Interviewer: The target is the ribonuclease P protein component: MPVTTLPVNKFPVQIGFSASTRRFPHATDRNRIKRLSREAWRLQKQELYDHLHAESRQLAVFLIYTDKKIADFSTLQAKISVILKQLKNSY

The starting minibinder is: SMRRNVFKIKKPVTVKQVFEVIKRLMEVSDEFAERGLLNFSDYYNGIIVKVPGYEGGKIYLDVDIGDAPPAFVERVKELLEEIVGVPVEVEVQ

In silico complex, binder last:
């Protein structure tokens, strides 16, 4: 596992999504969770990114999926919206 | 608004420690979910937020487990202390 410094000059958020192999043993399910989460993030991320850029701040964010089922997209989008607002208010 | 349990690690951490926290948090979350101790309709997200120490090159770790049951909060405190090697306090927001 290579140890690398996080790029300081990257625009301003690195985002990772994790889904448990134990809870979702099929790779297709884990990939679907990650794809839906990434899309929900992409559609709503701009306000956080503008804020962090204005504050000259950078984050690496990792989200861990905790639902027992793959949520439908609208539910996931609503959850991601809350997370983005909390990040903006905290950083 | 929902109560959030946030661990703010006051000491700089390594990238290796960050990934170990992610791994352990996912394992403990799975354990609690399998025991029926987490309510997914009111679930929390395990969020690890790194604030790179721009001028100092230091990285810091925040772990947000949301509105989690007290037993889960205690387990997360323990795993964080094991990994980072210093006492860790939870902040309720």
């Amino acid at each position: 596992m290579p140890v690398t410094t996080l790029p300081v000059n990257k625009f301003p958020v690195q985002i990772g999504f994790s889904a448990s192999t134990r809870r979702f043993p099929h790779a297709t399910d884990r990939n679907r969770i990650k794809r839906l989460s990434r899309e929900a993030w992409r559609l709503q991320k701009q306000e956080l990114y503008d804020h962090l850029h204005a504050e000259s701040r950078q984050l690496a964010v990792f989200l861990i999926y905790t639902d027992k089922k793959i949520a439908d997209f609208s539910t996931l989008q609503a959850k991601i919206s809350v997370i983005l607002k909390q990040l903006k208010n905290s950083y | 608004s929902m109560r959030r349990n946030v661990f703010k690690i006051k000491k700089p951490v390594t990238v290796k420690q960050v990934f170990e926290v992610i791994k352990r948090l996912m394992e403990v979350s799975d354990e609690f979910a399998e025991r029926g101790l987490l309510n997914f309709s009111d679930y929390y997200n395990g969020i690890i937020v790194k604030v790179p120490g721009y001028e100092g090159g230091k990285i810091y770790l925040d772990v947000d487990i949301g509105d989690a049951p007290p037993a889960f909060v205690e387990r997360v405190k323990e795993l964080l202390e094991e990994i980072v090697g210093v006492p860790v306090e939870v902040e309720v927001q």

Designer: Every structure and binding outcome here is a prediction, with no measured affinity behind it.

Interviewer: What happens with S29K in the binder's first helix and F40W in a loop?

Designer: Predicted binding is weaker. K29 rests against target T66, which the serine only grazed, and W40 meets T66 as the phenylalanine did. Two larger side chains may crowd that spot, but their effects can't be separated. The starting design remains the current lead.

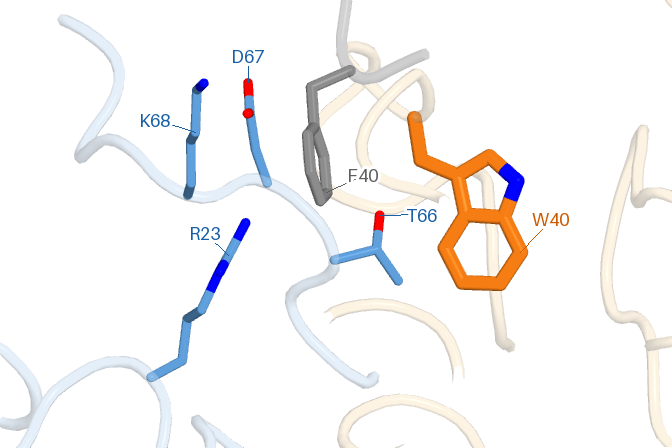
F40W beside target R23, T66, D67 and K68, with the old side chain gray, the new one orange and target residues blue. In every panel, a dashed line is a polar contact in that particular model; the description keeps to bonds found in a majority of the models.

Interviewer: How about R35K in the helix with I47F in the second strand?

Designer: Computed binding drops sharply, so neither is kept. Position 35 has no lasting contact either way. I47 only brushed target V61 and F62, whereas F47 lies against F62 and I64 and makes a backbone hydrogen bond with F62. These added contacts don't explain the loss.

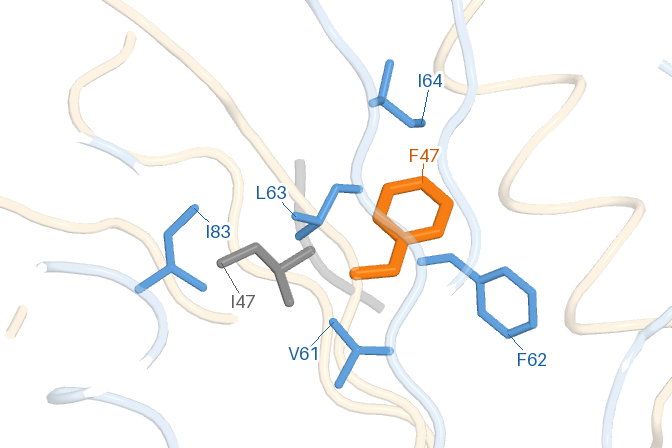
I47F with target V61, F62, L63, I64 and I83.

Interviewer: And I22L, in the first helix?

Designer: It is predicted to be harmless, though no improvement on the current lead. Both isomers sit against target F62, which seems content with either hydrophobic shape.

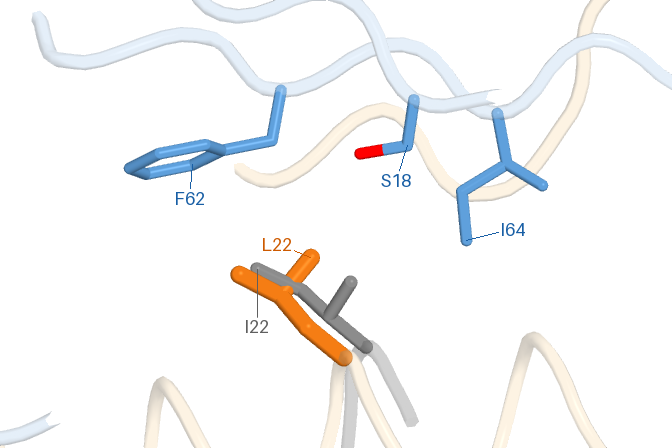
I22L with target S18, F62 and I64.

Interviewer: What does G53I do in the second strand?

Designer: Predicted binding is stronger, and this mutant becomes the current lead. The glycine made no stable contact. Isoleucine reaches target V8, Q58 and L59, and its backbone hydrogen-bonds with Q58. A beta-branched residue favors strand geometry, so it plausibly steadies the pairing with the target's strand while adding hydrophobic surface.

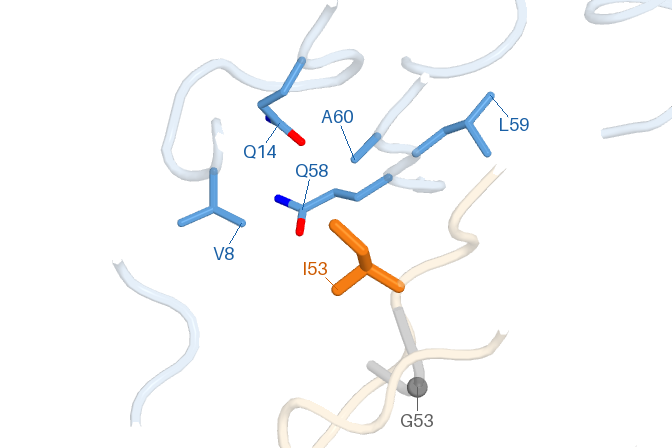
G53I with target V8, Q14, Q58, L59 and A60, the old binder overlaid on the new pose.

Interviewer: What about the loop mutations F40K and D42E?

Designer: Computed binding holds level, and the current lead stays. F40 lay against target T66 and D67, and D42 formed a salt bridge with target K79. K40 has no persistent partner, and E42 merely skims D67. Those side-chain contacts appear dispensable.

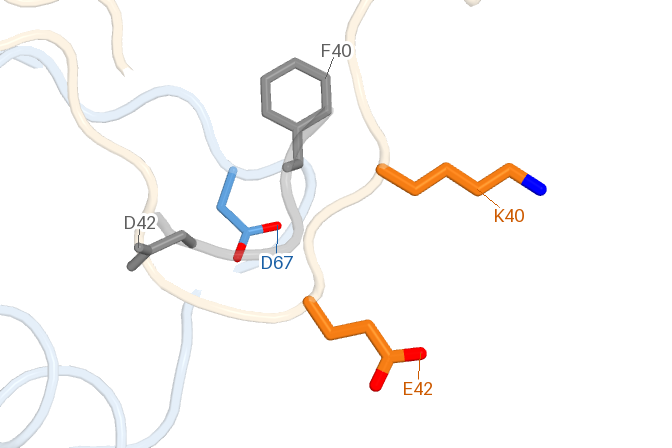
F40K and D42E near target D67, the old binder overlaid on the new pose.

Interviewer: And D30E in the helix together with I48L in the strand?

Designer: This mutant scores below the current lead in the predictions. E30 keeps the hydrogen bond to target S20 and contact with R22, but loses R23. L48 touches target L63 and I83 as before, while binder F19 loses target L6. The longer acid may fit the basic loop less well, or leucine may support the strand less well. The pair doesn't tell us which.

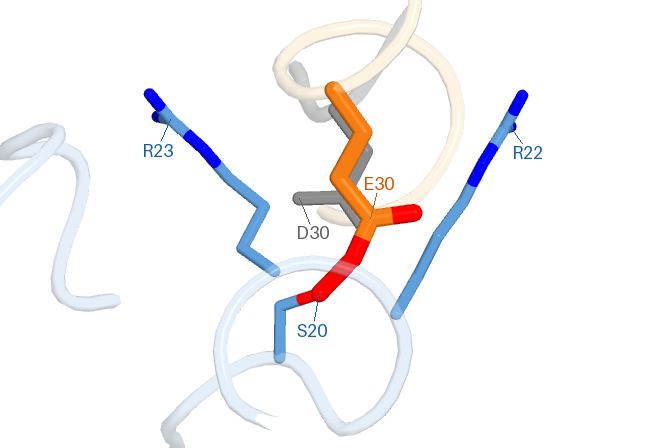
D30E with target S20, R22 and R23.

Interviewer: How does V51F fare, in the same strand?

Designer: It is predicted to be very harmful. V51 made a backbone hydrogen bond with target A60 and nestled against A60 and F62. F51 touches target L6 and A60, but loses that bond and F62. Its binder neighbors V49 and P52 also lose target F62 and L59, respectively. The ring is probably too bulky to let the strands lie together.

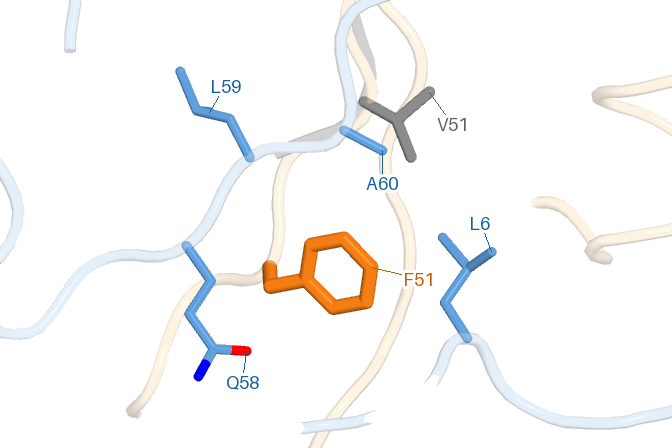
V51F with target L6, Q58, L59 and A60, the old binder overlaid on the new pose.

Interviewer: What about K50V and P52L, on either side of that valine?

Designer: Computed binding goes up, making this the current lead. K50 lay against target L87 and Y91, and P52 against L59 and Y91. Now V50 makes a backbone hydrogen bond with target F62, while L52 makes one with A60 and contacts A60 and F62. The strand has effectively slid by one residue, with L52 taking over V51's role. Proline lacks a backbone NH and valine favors strands, so either mutation could ease pairing, but neither can be credited alone.

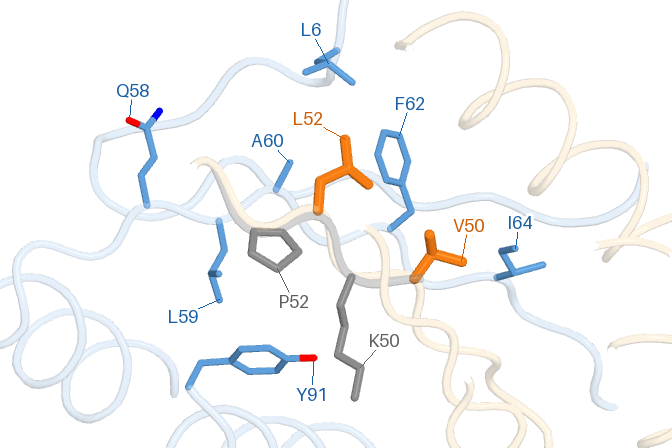
K50V and P52L with target L6, Q58, L59, A60, F62, I64 and Y91.

Interviewer: What follows from Y43E in the loop and I48V in the strand?

Designer: Predicted binding is essentially unchanged, and neither is carried forward. Y43 touched target A78 and made a backbone hydrogen bond to K79, while E43 holds no regular contact. V48 preserves the isoleucine's backbone bond with target I64 and its contacts with I64 and T66, so a smaller branched residue seems sufficient.

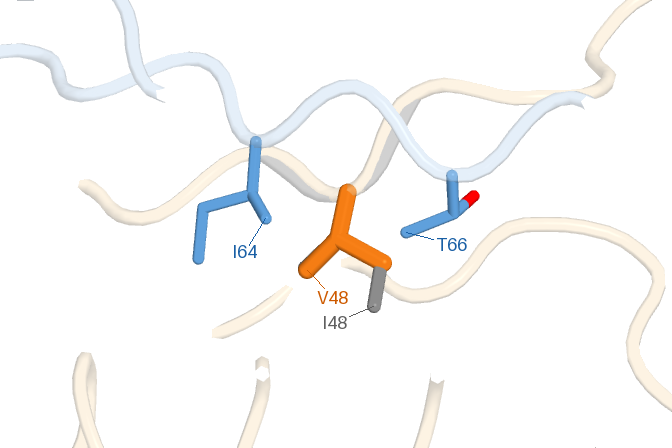
I48V with target I64 and T66.

Interviewer: And A33S, in the first helix?

Designer: The prediction is level with the current lead, which stays. A33 rested on target R23, whereas serine only grazes R23 and K68. Binder S29 gains a backbone hydrogen bond to R23 and binder D30 a salt bridge with it, perhaps offsetting the lost contact.

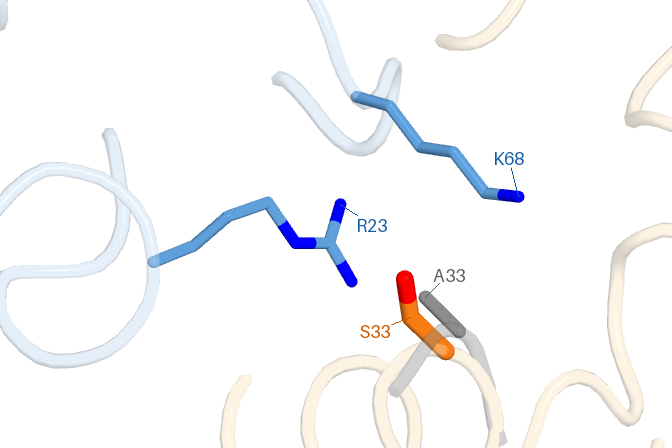
A33S with target R23 and K68.

Interviewer: What about Y44R in the loop, with Q93V at the binder's C-terminus?

Designer: The pair is predicted to be harmless but brings no gain, so it isn't kept. Like the tyrosine, R44 lies against target V82 and I83 and hydrogen-bonds to Q86, though it no longer packs against Q86. Arginine's long stem and polar tip can apparently cover both jobs. Position 93 has no lasting contact in either form.

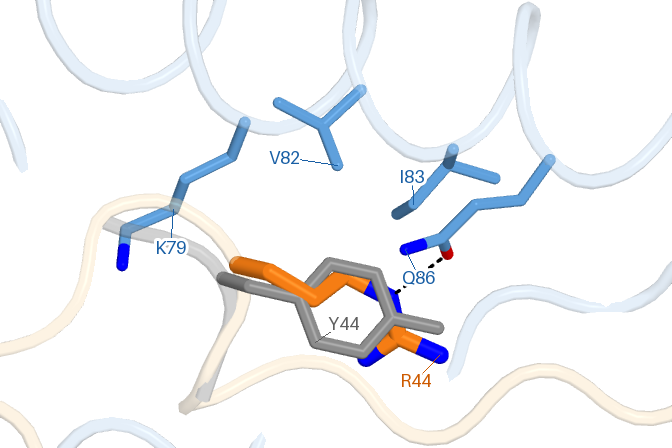
Y44R with target K79, V82, I83 and Q86.

Interviewer: Back in the strand, what does L52Y do?

Designer: Computed binding goes down, so leucine stays. Tyrosine retains the backbone bond with target A60 and the contacts with A60 and F62, and adds L6. However, binder Y54 loses its backbone bond with target Q58, and binder I22 loses target I64. As with V51F before the strand slid, a ring facing A60 seems to disturb the neighboring pairing.

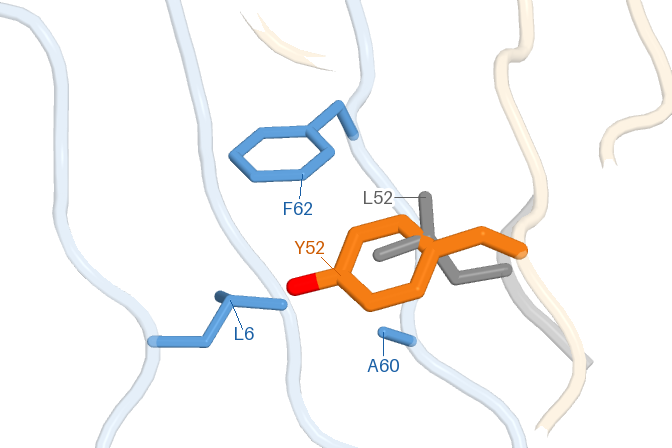
L52Y with target L6, A60 and F62.

Interviewer: What if Y43E and Y44R are combined?

Designer: Predicted binding hardly moves, and the current lead stands. E43 trades the tyrosine's contacts with target A78 and K79 for one with V82. R44 keeps target V82, I83 and the hydrogen bond to Q86, while binder R4 switches its hydrogen bond from target Q86 to S90. This loop evidently needs neither ring.

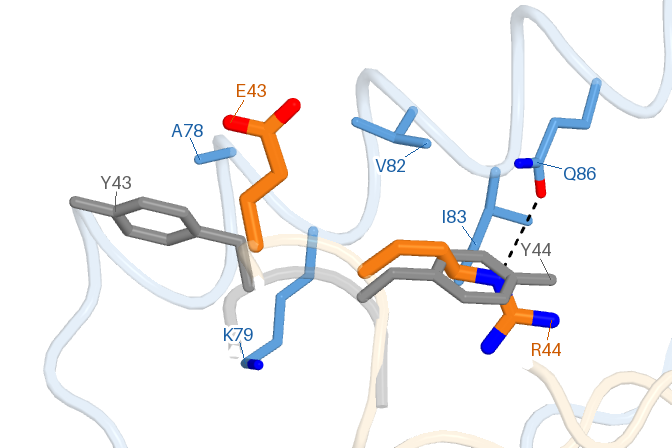
Y43E and Y44R with target A78, K79, V82, I83 and Q86.

Interviewer: And L52R?

Designer: It scores about even with the current lead in the predictions, so it isn't adopted. Arginine gives up the leucine's backbone bond and contacts around target A60 and F62, and lies against L59 and Y91 instead. Binder I47 now pairs with target I64, suggesting the strand has slid back. That would spare the charge from leucine's hydrophobic site, and it hints that either alignment can serve.

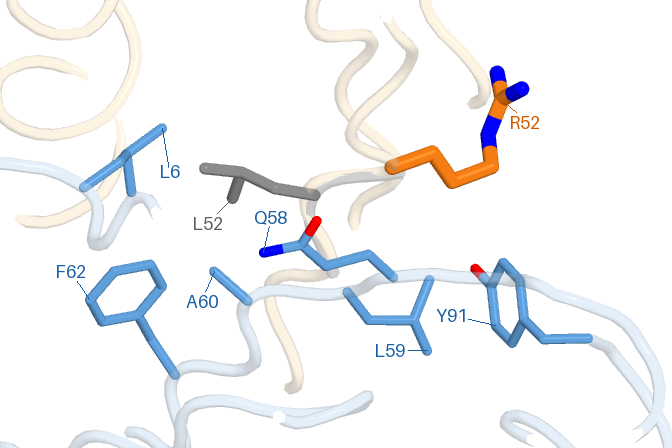
L52R with target L6, Q58, L59, A60, F62 and Y91.

Interviewer: How does M26Q do in the first helix?

Designer: Computed binding stays much the same, and methionine is retained. Glutamine keeps its contacts with target S20 and I64 and adds a hydrogen bond to S18. This partly polar patch seems to accept either side chain, perhaps because the new bond repays the cost of burying an amide.

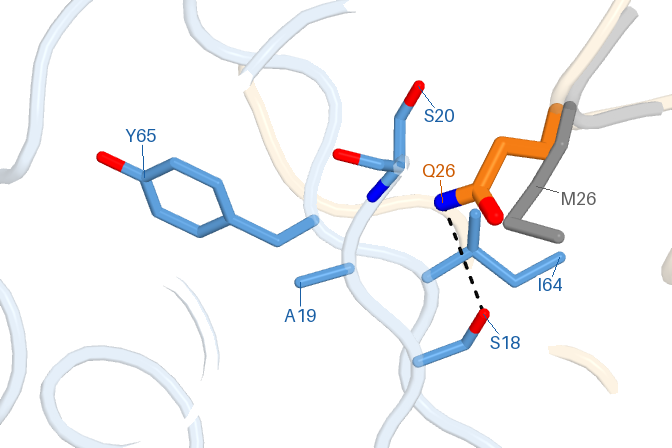
M26Q with target S18, A19, S20, I64 and Y65.

Interviewer: What about I22L together with Y44R?

Designer: They are predicted to be neutral, leaving the current lead in place. L22 contacts target F62 and I64 as isoleucine did, and R44 again preserves target V82, I83 and the Q86 hydrogen bond. Binder F19 loses target F62 and binder R4 its bond to Q86, without an evident net cost.

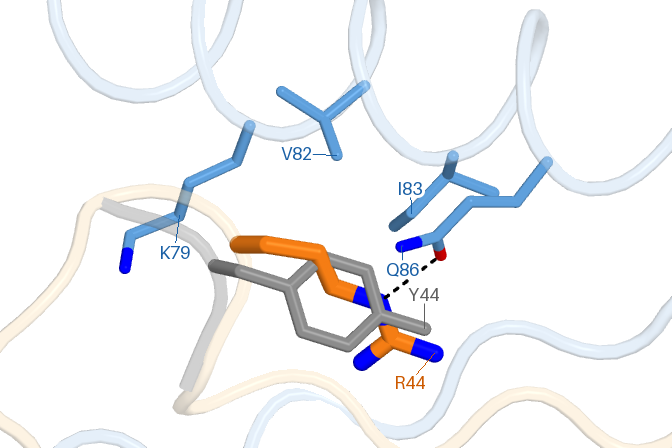
Y44R with target K79, V82, I83 and Q86.

Interviewer: And A33S with the loop mutation N45D?

Designer: Predicted binding is about the same, so neither is kept. S33 again loosens the alanine's contact with target R23, while binder S29 and D30 gain polar bonds to it. D45 keeps the asparagine's hydrogen bond to target K79. That bond involves backbone, which may explain why the added charge matters little.

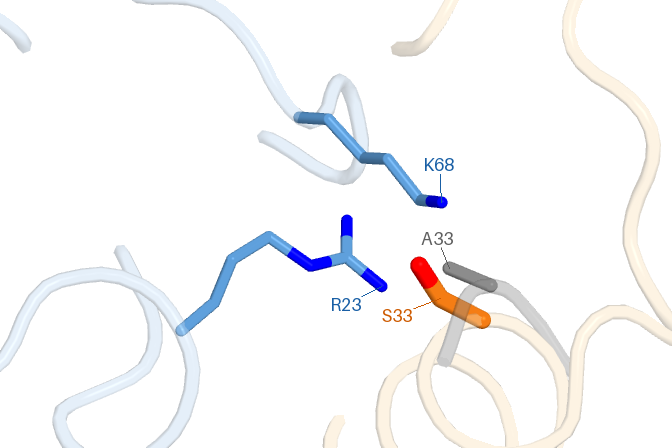
A33S with target R23 and K68.

Interviewer: Which design comes out best overall?

Designer: The one carrying G53I, K50V and P52L. Its predicted binding is far stronger than the starting design's, and its interface is modelled with confidence: SMRRNVFKIKKPVTVKQVFEVIKRLMEVSDEFAERGLLNFSDYYNGIIVVVLIYEGGKIYLDVDIGDAPPAFVERVKELLEEIVGVPVEVEVQ

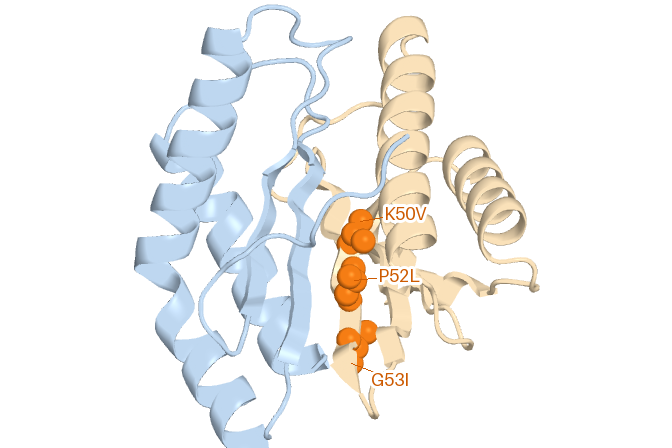
The whole final complex, with the target pale blue, the binder pale orange and side chains that differ from the start as orange spheres.

Interviewer: So what does this target want from a binder?

Designer: The predictions favor a strand that pairs with the target's own. Binder I48, V50, L52 and Y54 make backbone bonds with target I64, F62, A60 and Q58, respectively. Between them, hydrophobic I47, V49, V51 and I53 cover target L59, L63, I83 and Y91. Both gains came from putting aliphatic residues into this strand, in place of glycine, and of lysine and proline together.

On the binder's helix, they favor hydrophobic residues at 19, 22 and 25 over target F62 and I64, with methionine or glutamine at 26. Acidic D30 and E34 face the target loop bearing R22 and R23. The binder's loop from 40 to 45 is permissive, although both residues tried at 44 offer a nonpolar body for target V82 and I83 and a hydrogen bond for Q86.

The main thing to avoid is an aromatic ring on the strand facing target A60. The paired mutations also counsel caution about phenylalanine at 47, extra bulk near target T66, and combining D30E with I48L. Extra contacts alone don't ensure stronger predicted binding.